Substitutions in a minibinder against a DUF5615 domain-containing protein

The target was a DUF5615 domain-containing protein from Betaproteobacteria.

Target sequence: MRLLVDNQLPAALARWLSSKQLCAAHVTDVGLADASDSEIWRHAREESLVIVTKDDDFRILANHQRSIPPQVVWVRLGNCRKQALFTAFDSVLPQLIEALEAGESIVEIR

Starting binder sequence: QLSLVERFQRVLEDGTPPDVNGTRDVTIDLSADPPALIYYWREGDRVYRVTLQKDASGRYVVIDMVEIDPSEQ

Structure prediction before any mutation:
Amino acid sequence: MRLLVDNQLPAALARWLSSKQLCAAHVTDVGLADASDSEIWRHAREESLVIVTKDDDFRILANHQRSIPPQVVWVRLGNCRKQALFTAFDSVLPQLIEALEAGESIVEIR
Amino acid sequence: QLSLVERFQRVLEDGTPPDVNGTRDVTIDLSADPPALIYYWREGDRVYRVTLQKDASGRYVVIDMVEIDPSEQ
């Protein structure tokens, strides 16, 4: 699986996920920093990516498409510091990986 | 025949998550300790919120199953 972290989450999250041996990039790493949600969705579909986002718009798109790729990780942890974000991901990482490998279209973390 | 819980457990064991909106989805809920998994499962015209948590052996068990209004998802 390859993860794409959108603009509303820090690039440091992509670096943290990479430190856990996952293939992860931030939209700024792939020239999509100014891209619309539609452009990001299309890119993720074409490249078979997992979008990691705080944005409900990608969850809505996933529900309409009813197909994979892409998959969506919807982060609903509120406004939290980077360390709290990493701690939350660290606590759920096995479940997150298992859900994505099982083909879940949407994995919400809250 | 099979209880509601047993029917859900068979769906989960087959590796086919519940289809509420025509997609497979799951919530990982960090407000529980250990974290809970929440599925929204449609069986016929009814929708259930199913909550699972790891037990002491590390297996996921259903700890709650509540019928909900489809609009409450």

All structures and binding effects described here were predicted by computation, and none was measured.

The first step changed Pro17 to Asn in a binder loop, and engagement with the target likely remained steady relative to the starting design, which stayed the reference (the best design so far). Pro17 had rested against target Glu104, whereas Asn17 found no lasting partner, and a backbone hydrogen bond between binder Arg24 and target Ile106 also disappeared. The proline contact therefore seemed dispensable.

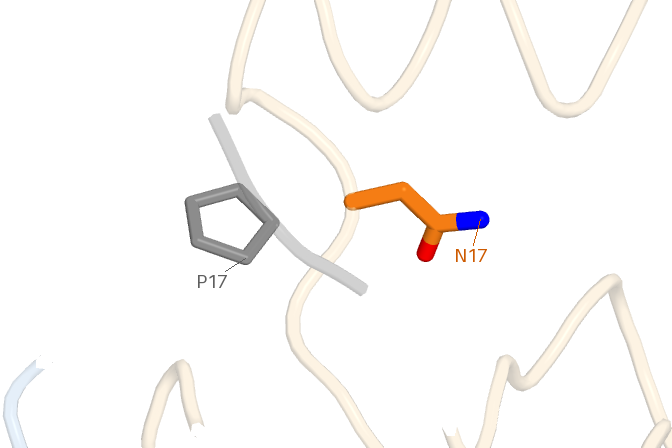
Pro17 to Asn, with the old binder laid onto the new pose, the old side chain gray and the new one orange; target residues, blue in close-ups, were too distant to draw. Dashes in these pictures mark polar contacts in a single prediction; the text counts only contacts that most of the models share.

Once Thr27 to Ile was introduced in the first strand, the binder was predicted to be neither tighter nor weaker, and the reference stood. Isoleucine lost the threonine's hydrogen bond to target Glu108 but still lay against Glu108 and Arg110, suggesting that the hydroxyl added little.

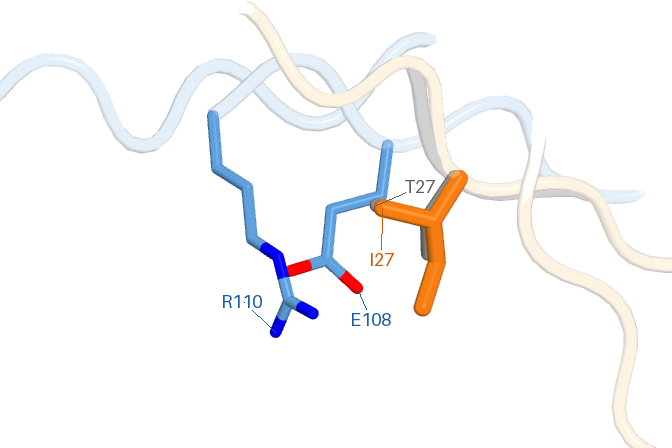
Thr27 to Ile, with target Glu108 and Arg110.

Asp29 to Glu, in the same binder strand, was expected to leave affinity intact and was not kept. Aspartate had only grazed target Arg110, while the longer glutamate formed a salt bridge with it. Binder Arg24 also gained a salt bridge with target Glu104, and binder Leu30 met target Ile109 and Arg110. These additions brought no evident benefit, perhaps because water competes for exposed charges.

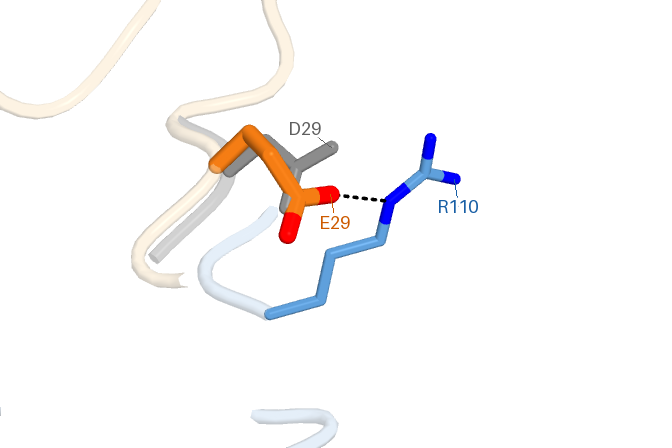
Asp29 to Glu, with target Arg110.

Ile38 to Met, in the second strand, rendered the binder less potent in the prediction and was dropped. Both side chains merely brushed target Arg110, so the contacts did not explain the result. Branched isoleucine may have supported the binder's own sheet better.

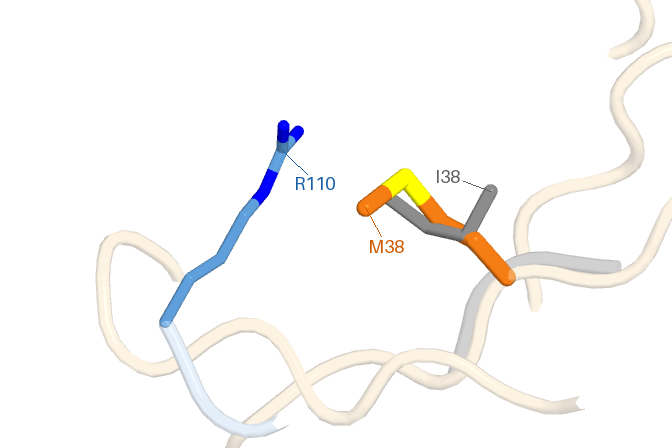
Ile38 to Met, with target Arg110.

With Arg24 to Glu in place in a binder loop, the target was predicted to be engaged worse than by the reference, so arginine stayed. The backbone hydrogen bonds to target Ser105 and Ile106 survived, but a hydrogen bond to the backbone of target Ala102 and contact with Glu104 were lost. Bringing a negative charge near that glutamate was a plausible cause.

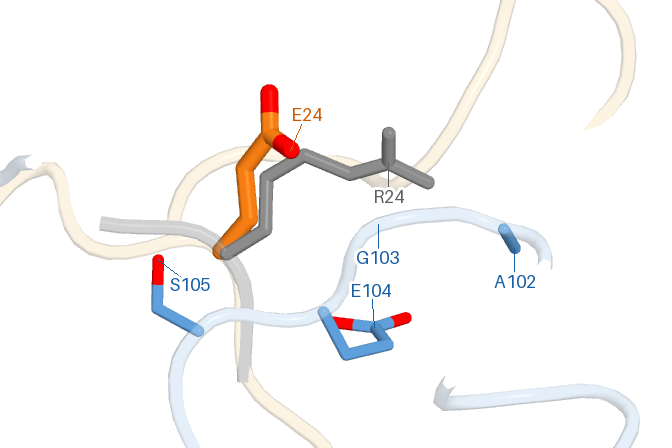
Arg24 to Glu, with target Ala102, Gly103, Glu104 and Ser105.

When Leu37 to Gly was made in the binder's second strand, the reference was computed to be the better binder and was retained. Leucine had leaned on target Gln95, and glycine held no steady contact. Nearby, binder Arg24 gained a salt bridge to target Glu104 but lost its backbone bond to Ile106, binder Asp25 bonded to that isoleucine's backbone, and binder Leu30 met target Arg110. Glycine probably cost both packing and strand stability.

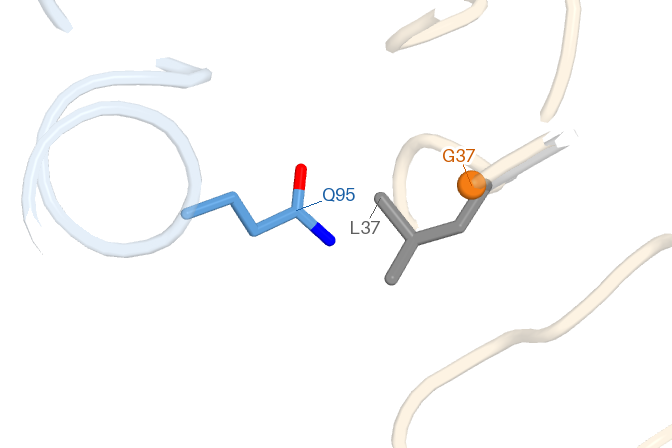
Leu37 to Gly, with target Gln95.

The Tyr60 to Arg variant's engagement with the target likely remained steady, leaving the reference unchanged. The tyrosine, in the binder's fourth strand, had hardly reached target Gln95, and arginine made no persistent contact. A new salt bridge between binder Lys54 and target Glu98 gave no apparent net gain.

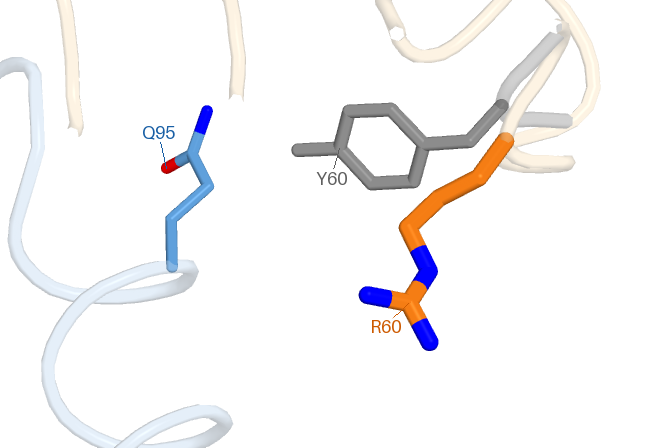
Tyr60 to Arg, with target Gln95.

Once Thr27 to Val was introduced, the modelled binder became neither tighter nor weaker, and threonine was retained. Valine has nearly the same shape without the hydroxyl, and it kept the packing against target Glu108 and Arg110 while losing the hydrogen bond to Glu108. As with isoleucine, a beta-branched side chain appeared sufficient.

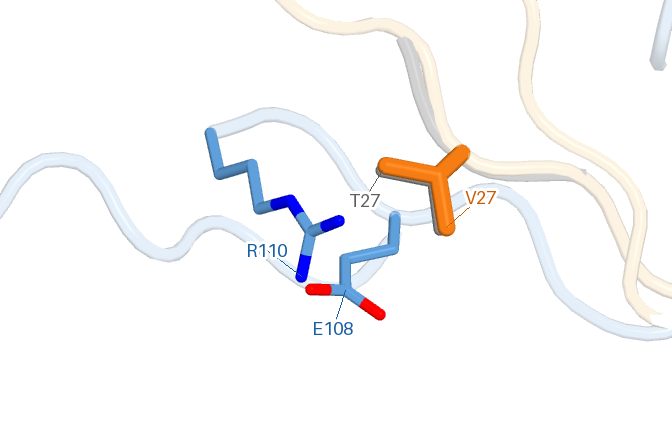
Thr27 to Val, with target Glu108 and Arg110.

Asp25 to His in the binder's first strand was expected to raise affinity greatly, and this variant became the reference. Histidine preserved the backbone hydrogen bond to target Glu104 and the contact with Ile106, and added a hydrogen bond to Glu108. Binder Asn21 also settled against target Asn63. The gain probably came from replacing a negative charge near two target glutamates with a largely neutral ring able to donate a hydrogen bond.

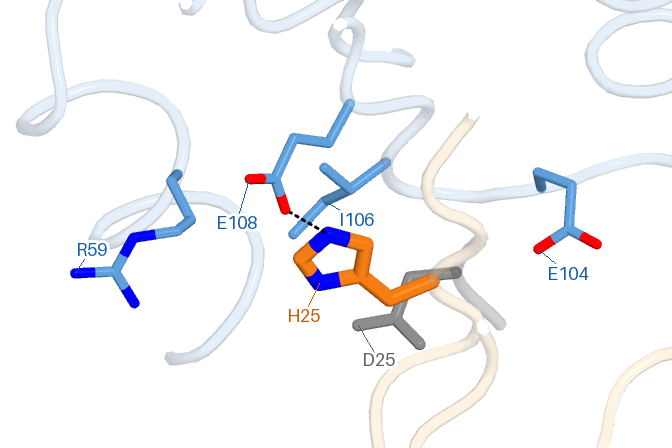
Asp25 to His, with target Arg59, Glu104, Ile106 and Glu108.

Val26 to Asp, at the next strand position, rendered the binder far less potent in the prediction and was discarded. Valine had nestled against target Glu104 and Val107 while its backbone paired with Ile106 and Glu108. Aspartate kept none of this, instead forming a salt bridge with target Arg66 in a different binding pose. A charged group probably could not be accommodated against the nonpolar Val107 and acidic Glu104 of the target.

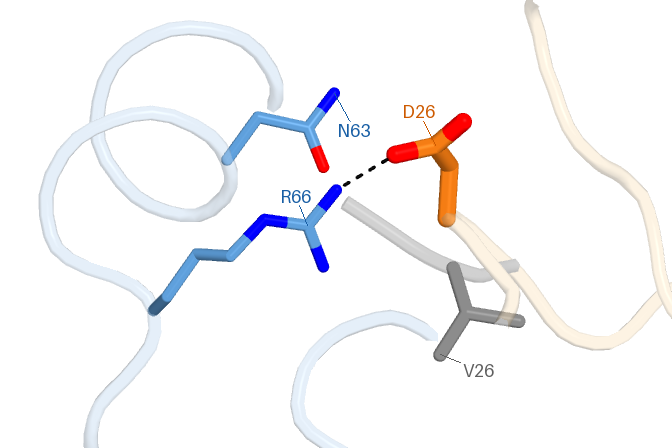
Val26 to Asp, with target Asn63 and Arg66 and the old binder laid onto the new pose.

With Arg24 to Pro in place, the target was predicted to be engaged better than by the reference, and binder Pro24 was carried forward alongside His25. Proline gave up the hydrogen bond to target Ala102 but retained the backbone bonds to Ser105 and Ile106. Binder Thr16 gained contact with target Ala102 and lost a hydrogen bond to Glu104. Since glutamate had also lost the Ala102 bond, that bond alone could not account for both outcomes. Proline may have stiffened the loop in a shape suited to pairing, without adding a repulsive charge.

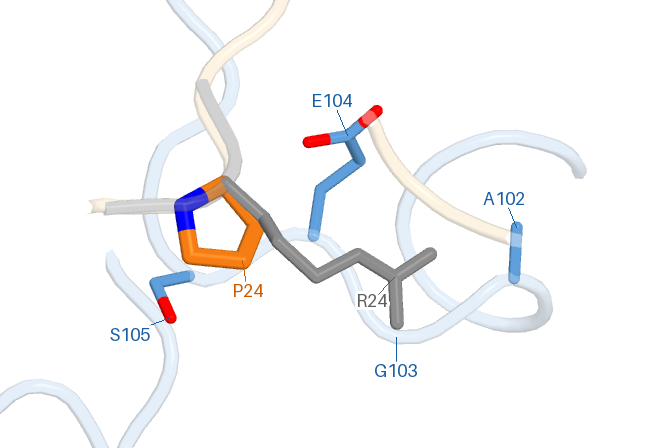
Arg24 to Pro, with target Ala102, Gly103, Glu104 and Ser105.

When Thr27 to Ile was tried again on this background, the reference was matched in computed binding and stayed in place. As before, the hydrogen bond to target Glu108 went and the packing against Glu108 and Arg110 remained, so the position's tolerance seemed unaffected by the nearby substitutions.

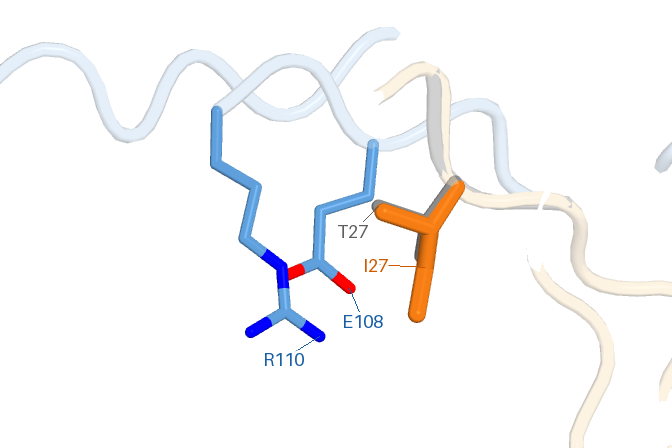
Thr27 to Ile, shown with target Glu108 and Arg110.

The His25 to Arg variant's engagement with the target likely faded, and the binder kept histidine. Arginine maintained the contacts with target Glu104 and Ile106 and turned the hydrogen bond with Glu108 into a salt bridge, but it also brought its positive charge close to target Arg59. That repulsion may have outweighed the bridge. With both charges nearby on the target, the site appeared to suit histidine better than either aspartate or arginine.

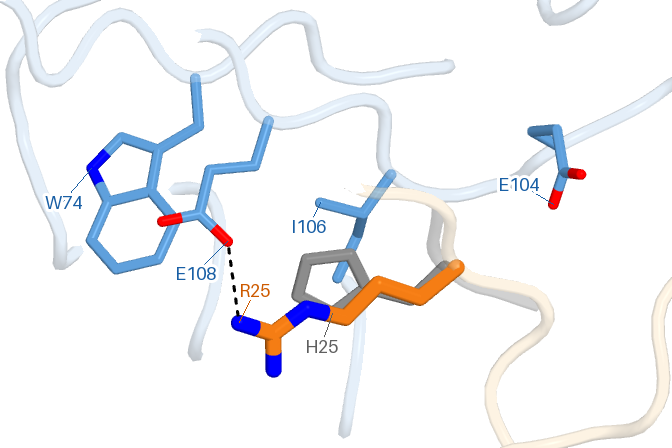
His25 to Arg, with target Trp74, Glu104, Ile106 and Glu108.

Once Asp29 to Gly was introduced, the binder was predicted to become far weaker, and the substitution was rejected. Locally, a faint contact with target Arg110 simply gave way to one with Glu108. Further off, binder Thr16 and Asn21 lost their packing against target Ala102 and Asn63 respectively, and binder Pro24 lost its backbone bond to target Ser105, although binder Leu30 gained contact with target Ile109. As glutamate had been tolerated here, glycine's flexibility may have loosened the whole strand.

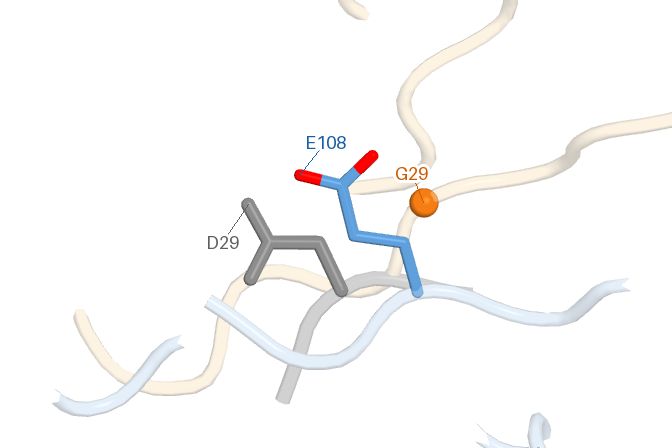
Asp29 to Gly, with target Glu108 and the old binder laid onto the new pose.

Tyr40 to Phe in the binder's second strand was expected to leave affinity intact and was not adopted. Removing the hydroxyl reduced a hydrogen bond with target Arg110 to a glancing touch, which suggested that the bond contributed little.

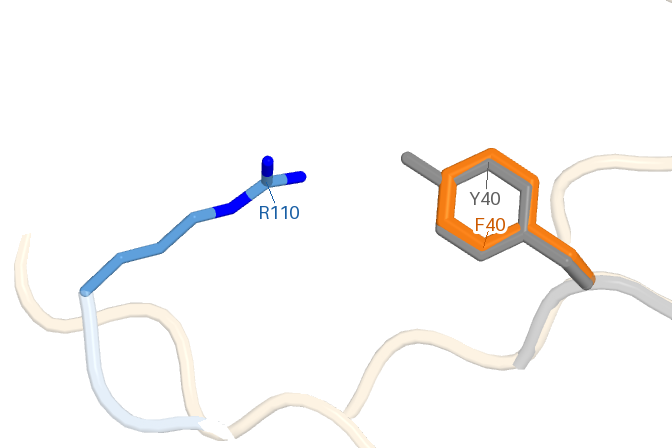
Tyr40 to Phe, with target Arg110.

Tyr60 to Trp rendered the modelled binder neither more nor less potent, so the reference held. Tyrosine had skimmed target Gln95 and Glu98, whereas the larger ring lay against Gln95. Together with the arginine result, this suggested that the position was peripheral to binding.

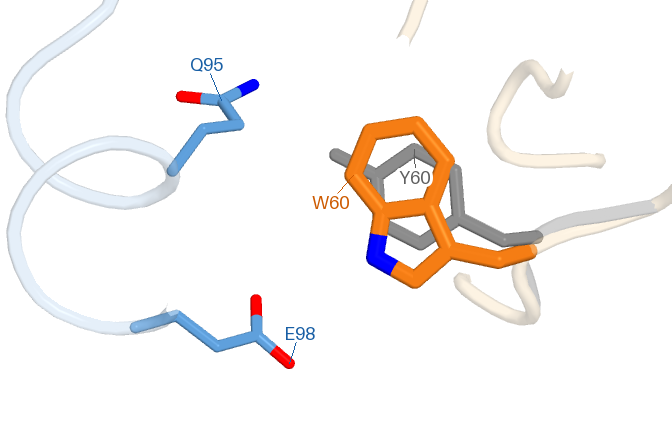
Tyr60 to Trp, with target Gln95 and Glu98.

The best design overall carried Arg24 to Pro and Asp25 to His. It was predicted to bind far better than the starting design, and its interface was modelled with confidence.

Final binder sequence: QLSLVERFQRVLEDGTPPDVNGTPHVTIDLSADPPALIYYWREGDRVYRVTLQKDASGRYVVIDMVEIDPSEQ

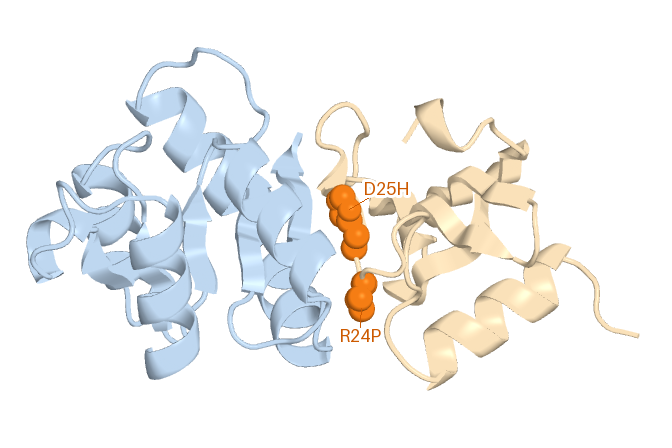
The whole final complex, with the target pale blue, the binder pale orange and the substituted side chains, Pro24 and His25, as orange spheres.

Overall, the predictions favored a binder whose residues 24 to 30 paired, backbone to backbone, with target Ser105 to Arg110. Nonpolar side chains lined this pairing: binder Val26 against target Val107, binder Ile28 against target Val92, Gln95, Leu96 and Val107, and binder Leu30 against target Ala88 and Val92, though only Val26 was tested. Among the residues tried in the binder, rigid proline was preferred at 24, and at 25 histidine, a largely neutral hydrogen bond donor to target Glu108. Leu37 and Ile38 were worth retaining, while position 27 accepted any of the beta-branched residues, and positions 17, 40 and 60 tolerated the substitutions made. The predictions argued against negative charge at binder positions 24 to 26, arginine at 25, methionine at 38, and glycine at strand positions 29 and 37. An added salt bridge was not in itself a sign of tighter predicted binding.